The target was TonB from Pedobacter, possibly a single domain of the protein. The binding site combined strands with neighboring helices and loops, and the binder was a helical miniprotein of 63 residues. All structures and outcomes reported here came from computation, and none was measured experimentally.

Target sequence: MKKLMIFGCLTAATLFACTNTDKPKEPVSSDTMTVTEKIPEPITKDTSKVYDFVALDSQPSFPGGTHGFYEYLRTNLKYPPMAIKNNTEGKVYVSFVVETDGSLSDIKIDRKLGAGTDEEAVRVLKKSPKWIPGKYKGEVVRTKFNIPISFTLTDKKA

Starting binder, the initial lead: NNDDDYKEIVKYLRREGKKLKKKPSKKKRKRLKKMVKKYVKKYKDNKEAQLLLFEIMFVYVVQ

## Mutant 1

The binder received tyrosine in place of Glu55 and methionine in place of Phe58. Glu55 had formed a salt bridge with target Lys91 and a hydrogen bond with Tyr93, while Phe58 had packed against target Thr66, Phe69, Tyr70, Phe145 and Ile147. After these mutations, predicted affinity was far lower. No reliable binding pose emerged, and the loss of either the charge pair or the aromatic packing could have been responsible.

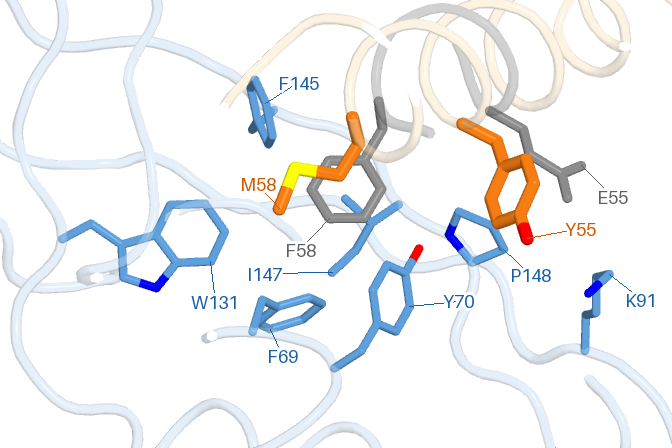
Binder Tyr55 and Met58 with target Phe69, Lys91 and Phe145, showing old side chains in gray, new ones in orange and target residues in blue. Dashes in these pictures mark polar contacts in a single prediction; the description keeps to bonds found in a majority of the models.

## Mutant 2

This mutant carried threonine in place of Leu51, arginine in place of Met57 and tyrosine in place of Phe58. Leu51 had rested on target Tyr93 and Arg111, Met57 on target Phe53 and Val54, and Phe58 in the site's aromatic pocket. The predicted effect on binding was strongly unfavorable. The binder adopted a different pose, with Tyr58 hydrogen-bonded to target Asp110 and the backbone of Val94 and Ser95. Binder Thr51 only grazed the target and Arg57 made no stable contact, suggesting that the more polar set suited the original surface poorly.

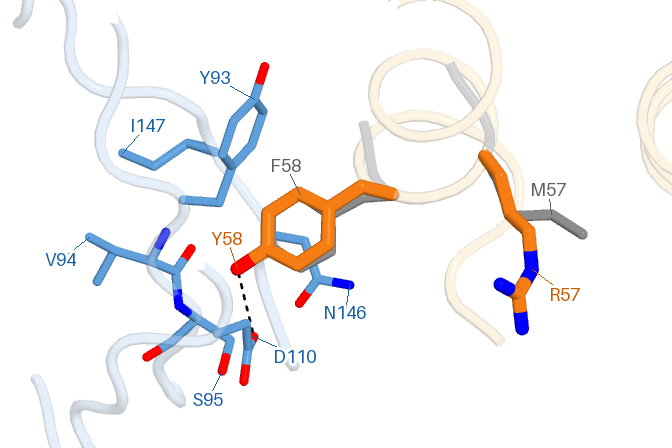
Binder Tyr58 and Arg57 with target Tyr93, Val94, Ser95 and Asp110, with the two binders overlaid.

## Mutant 3

The sole mutation was leucine in place of binder Phe58, whose ring had lain among target Phe69, Tyr70 and Phe145. Taken alone, it was predicted to make binding far weaker than in the current lead. The mutant could not be placed reliably. Leucine is also hydrophobic, so the pocket probably required the size and flat face of the ring.

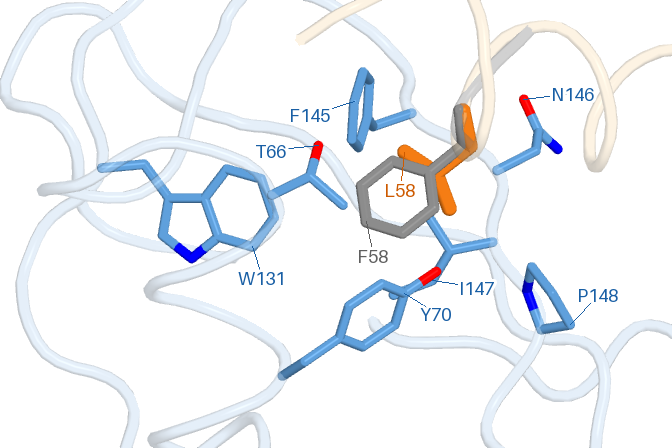
Binder Leu58, overlaid on the lead's pose, with target Tyr70, Phe145 and Ile147.

## Mutant 4

The binder received threonine in place of Lys33, tryptophan in place of Leu51 and isoleucine in place of Phe58. Lys33 had hydrogen-bonded to the backbone of target Leu56, Leu51 had touched target Tyr93 and Arg111, and Phe58 had occupied the pocket. Predicted affinity came out far behind that of the current lead. No dependable pose was found, which fitted a need for the ring, although the other mutations may have contributed.

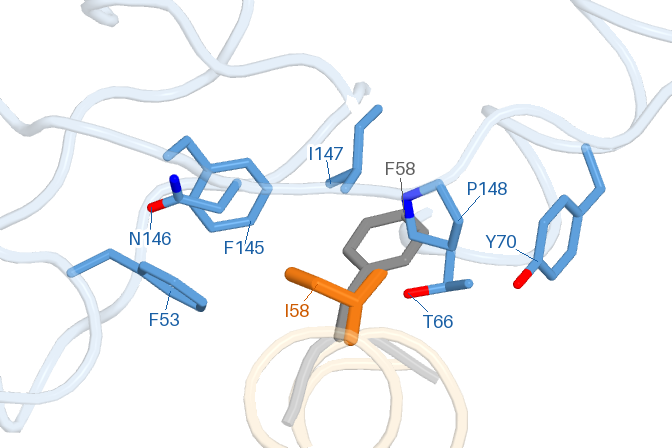
Binder Ile58, overlaid on the lead's pose, with target Thr66, Tyr70 and Phe145.

## Mutant 5

This mutant had phenylalanine in place of binder Leu51, which had packed against target Tyr93 and Arg111. Of the two designs, the better predicted binder was the current lead. Phe51 lay against target Tyr93, Asp110 and Asn146, while binder Glu55 lost its hydrogen bond to target Tyr93 and its packing with Lys91. The larger ring may have disturbed this neighboring polar group.

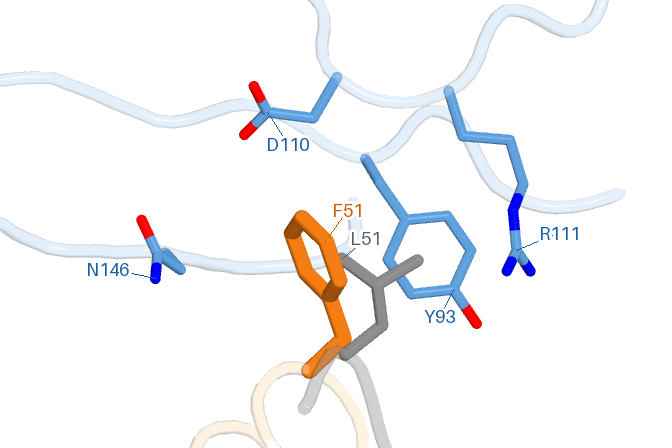
Binder Phe51 with target Tyr93, Asp110, Arg111 and Asn146.

## Mutant 6

The mutation was tryptophan in place of binder Lys33, a hydrogen-bond donor to the backbone of target Leu56. After this change, predicted affinity was lower. Trp33 only brushed target Leu56 and Gln59, and binder Met57 lost contact with target Val54. The rigid ring apparently supplied too little packing to replace the hydrogen bond.

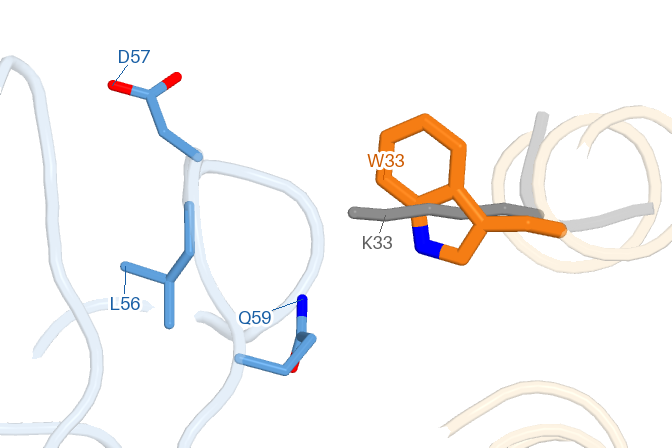
Binder Trp33 with target Leu56, Asp57 and Gln59.

## Mutant 7

The binder received isoleucine in place of Glu48, which had formed a salt bridge with target Arg111. The predicted effect on binding was unfavorable. Ile48 made no lasting contact, so the missing charge pair was the likely cause.

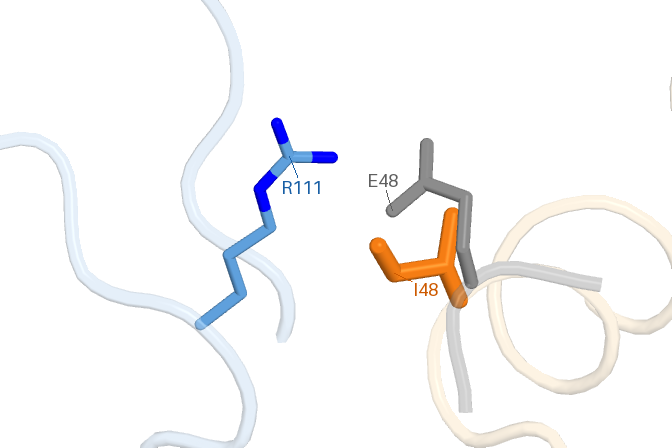
Binder Ile48 with target Arg111.

## Mutant 8

This mutant combined methionine in place of binder Glu48, the partner of target Arg111, with asparagine in place of binder Leu52, which had grazed target Tyr93. It was predicted to bind less tightly than the current lead. Met48 scarcely reached target Arg111, Asn52 had no stable partner, and binder Glu55 lost its hydrogen bond to target Tyr93. The result again fitted a preference for an acid at position 48, although that mutation was not isolated.

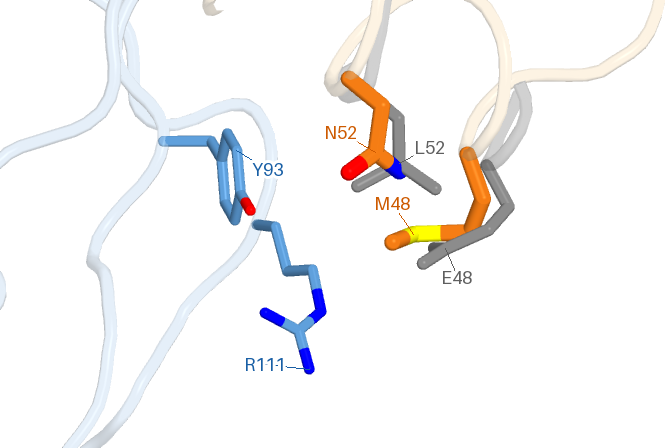
Binder Met48 and Asn52 with target Tyr93 and Arg111.

## Mutant 9

The binder received arginine in place of Lys37 and aspartate in place of Glu55. Lys37 had lain against target Val54 and Ala55, and Glu55 had engaged target Lys91, Tyr93 and Pro148. Predicted affinity came out ahead, and this mutant became the current lead.

Binder Arg37 hydrogen-bonded to the backbone of target Val54 and Leu56, a role suited to its several donor groups. Asp55 kept the salt bridge and hydrogen bond while adding packing against target Tyr93, and binder Phe58 gained contact with target Pro148. The shorter acid may have allowed a closer fit, but the two contributions could not be separated.

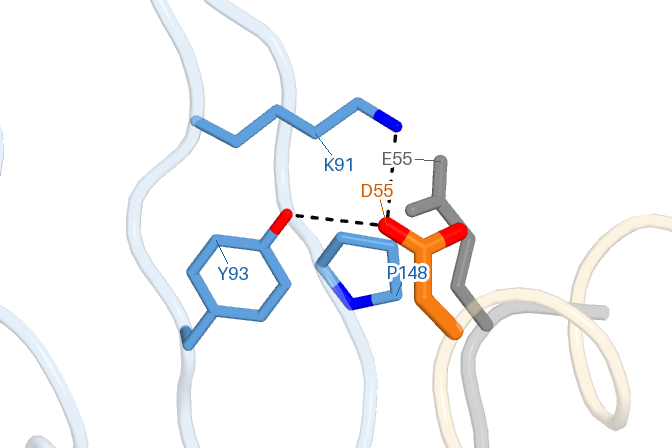
Binder Asp55 with target Lys91, Tyr93 and Pro148.

## Mutant 10

The mutation was methionine in place of binder Arg37, which had bonded to the backbone of target Val54 and Leu56. Of the two designs, the better predicted binder was by far the current lead. Met37 merely packed against target Val54. Binder Asp55 also lost its hydrogen bond to target Tyr93, and binder Phe58 its contact with target Pro148, suggesting that arginine had helped to seat the wider interface.

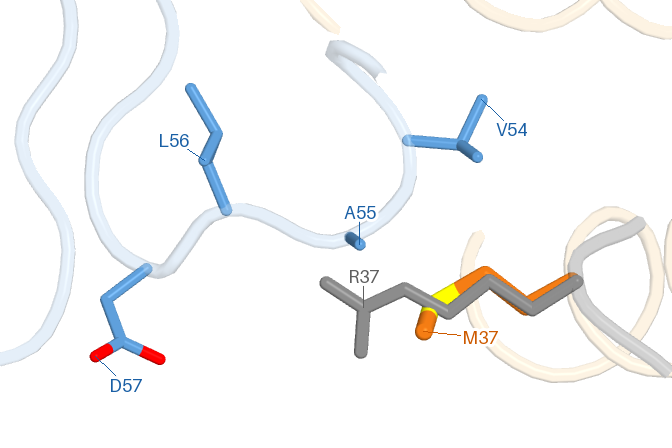
Binder Met37 with target Val54, Ala55 and Leu56.

## Mutant 11

This mutant had serine in place of binder Leu51, the residue resting on target Tyr93 and Arg111. After the mutation, predicted affinity was far lower. The pose shifted, bringing Ser51 against target Tyr93, Asn146, Ile147 and Pro148, and binder Asp55 lost its bonds to target Lys91 and Tyr93. Since phenylalanine had also fared worse, leucine's intermediate size probably helped to keep the helix aligned.

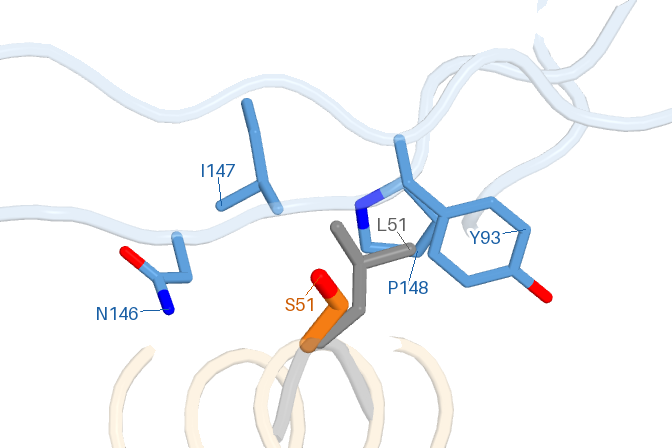
Binder Ser51 with target Tyr93, Asn146, Ile147 and Pro148, with the two binders overlaid.

## Mutant 12

The binder received aspartate in place of Phe54, glutamate in place of Asp55 and histidine in place of Gln63. Phe54 had covered target Phe53, Val54 and Asn146, Asp55 had bonded to target Lys91 and Tyr93, and Gln63 had lightly touched target Gly65 and Thr66. The predicted effect on binding was strongly unfavorable.

Binder Asp54 made only marginal contact, Glu55 kept the salt bridge but not the hydrogen bond, and His63 remained peripheral. Placing a charge against a largely hydrophobic patch was a plausible cause, though it was not tested separately.

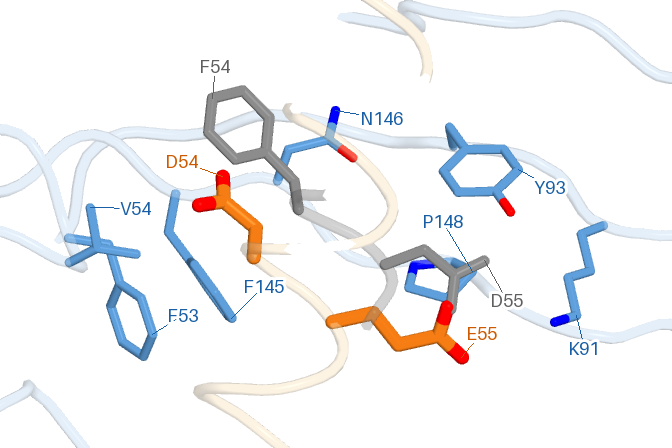
Binder Asp54 and Glu55 with target Phe53, Val54, Lys91 and Tyr93.

## Mutant 13

This mutant carried leucine in place of binder Met57, which had touched target Phe53 and Val54, and lysine in place of binder Phe58, the pocket residue. It was predicted to bind far less tightly than the current lead. No reliable pose emerged, possibly because burying lysine's charge among aromatic rings would be costly.

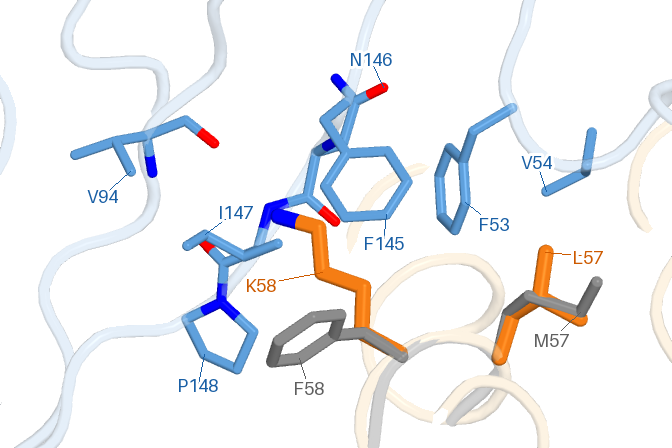
Binder Lys58 and Leu57, overlaid on the lead's pose, with target Phe53, Val54 and Phe145.

## Mutant 14

The binder received tryptophan in place of Met57 and leucine in place of Phe58, altering the contacts with target Phe53 and Val54 and with the pocket, respectively. Predicted affinity came out far behind that of the current lead. The binding pose was uncertain, as it had been with Leu58 alone, so a ring at the adjacent position apparently did not compensate.

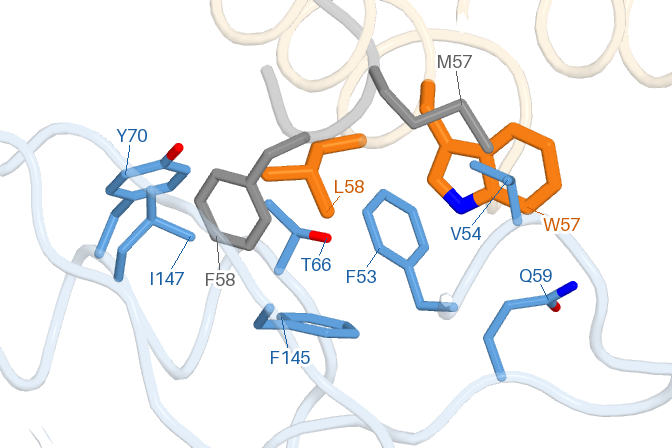
Binder Leu58 and Trp57 with target Phe53, Val54, Tyr70 and Phe145.

## Mutant 15

This mutant had tyrosine in place of Asp55, lysine in place of Phe58 and leucine in place of Val62. These binder residues had engaged, respectively, target Lys91 and Tyr93, the pocket, and target Phe53, Gln59 and Phe145. The better predicted binder was the current lead, by a wide margin. The mutant lacked a credible pose, plausibly because both the acid and the pocket ring were gone.

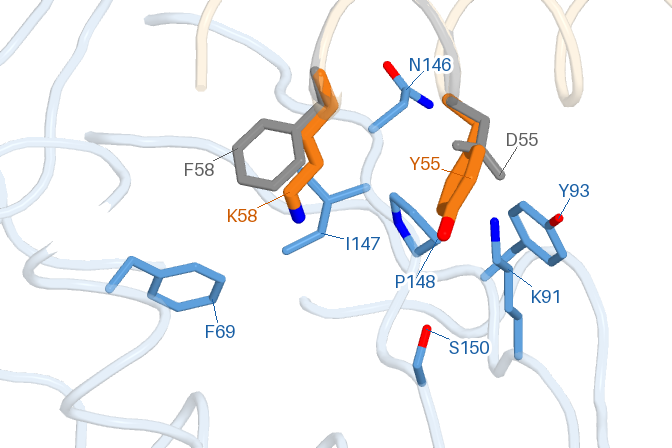
Binder Lys58 and Tyr55, overlaid on the lead's pose, with target Phe69, Lys91 and Tyr93.

## Mutant 16

The binder received phenylalanine in place of Arg37, threonine in place of Phe58 and alanine in place of Val62. Arg37 had bonded to the target backbone, Phe58 had filled the pocket, and Val62 had touched target Phe53, Gln59 and Phe145. After these mutations, predicted affinity was far lower. No dependable pose was found, consistent with the combined loss of hydrogen bonding and hydrophobic bulk.

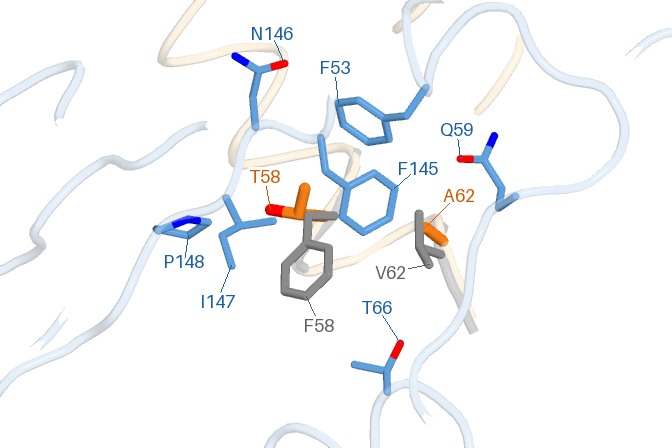
Binder Thr58 and Ala62, overlaid on the lead's pose, with target Phe53, Gln59 and Phe145.

## Mutant 17

This mutant combined lysine in place of binder Arg14, which had no stable target contact, with isoleucine in place of binder Phe58 in the pocket. The predicted effect on binding was strongly unfavorable. The mutant could not be placed reliably. Because the change at position 14 was conservative, loss of the ring was the likelier explanation.

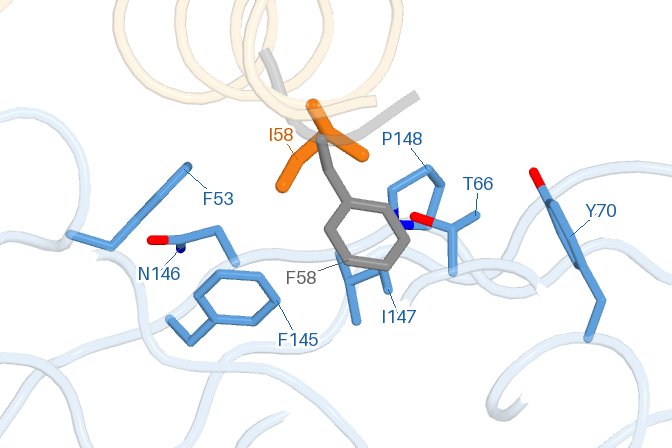
Binder Ile58 with target Thr66, Tyr70, Phe145 and Ile147.

## Mutant 18

The sole mutation was leucine in place of binder Val62, which had packed against target Phe53, Gln59 and Phe145 and made a backbone hydrogen bond to Thr66. Taken alone, it was predicted to tighten binding, and the mutant became the current lead.

Leu62 kept the same packing partners without the hydrogen bond, so the contacts alone did not explain the gain. The longer side chain may have filled the space better. Its presence in mutant 15 showed how accompanying changes could mask a useful mutation.

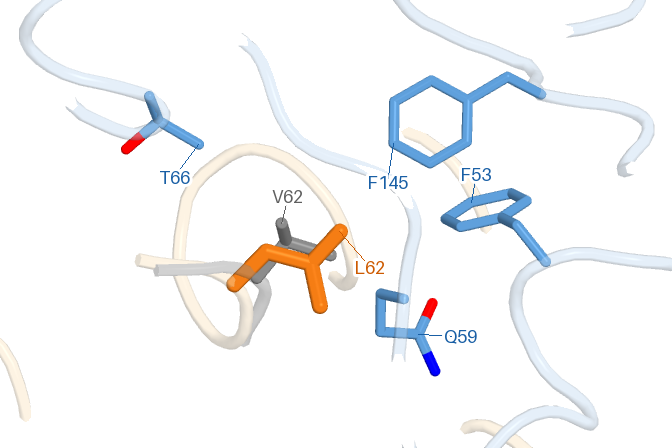
Binder Leu62 with target Phe53, Gln59, Thr66 and Phe145.

## Mutant 19

The binder received isoleucine in place of Val36, tyrosine in place of Lys38 and tyrosine in place of Phe54. Only Phe54 had made stable contacts, with target Phe53, Val54 and Asn146. Predicted affinity came out ahead of the current lead, and all three mutations were kept.

The pose shifted, and binder Tyr54 retained the ring's packing while adding a hydrogen bond to target Asp52. Binder Val40 now packed against target Val54, which Ile36 also grazed, while Tyr38 had no stable partner. The new hydroxyl was a plausible source of the gain, but no mutant isolated it.

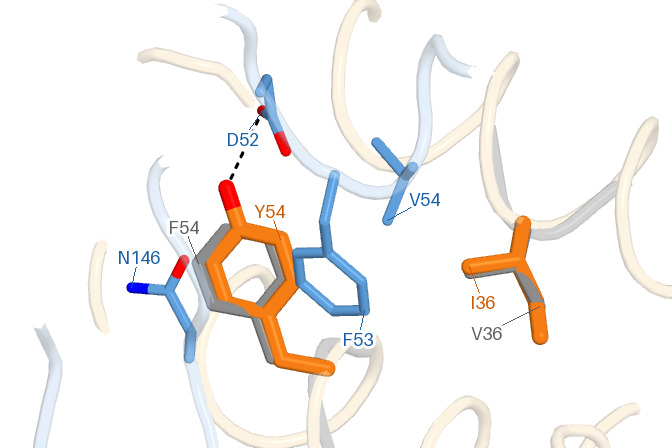
Binder Tyr54 and Ile36 with target Asp52, Phe53, Val54 and Asn146, with the two binders overlaid.

## Final design and site preferences

Mutant 19 was the best design overall and was predicted to bind far better than the starting binder, with a confidently modelled interface. It differed from the start by Ile36, Arg37, Tyr38, Tyr54, Asp55 and Leu62.

Final binder sequence: NNDDDYKEIVKYLRREGKKLKKKPSKKKRKRLKKMIRYYVKKYKDNKEAQLLLYDIMFVYVLQ

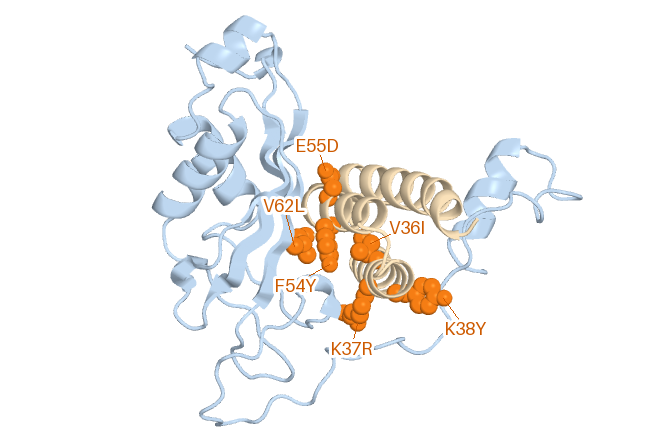
The whole final complex, with the target in pale blue, the binder in pale orange and side chains that differ from the start as orange spheres.

The predictions favored a hydrophobic center built on binder Phe58, set among target Phe69, Tyr70, Phe145 and Ile147. Every mutant that replaced it fared far worse. Around it they favored leucine at binder position 62 against target Phe53 and Phe145, leucine at 51 against target Tyr93 and Arg111, and an aromatic ring at 54 over target Phe53 and Val54, where tyrosine could also reach Asp52. Binder Met57 packed on the same patch but was never changed alone.

At the edges, the predictions favored acids at binder positions 48 and 55, facing target Arg111 and Lys91, with aspartate at 55 in the best design. They also favored long hydrogen-bond donors: binder Arg37 for the backbone of target Val54 and Leu56, and binder Lys33, which finally bonded to target Gln59. They argued against exchanging these polar residues for hydrophobic ones, putting charges at binder positions 54, 57 or 58 (tested only in combinations), and making position 51 much larger or smaller.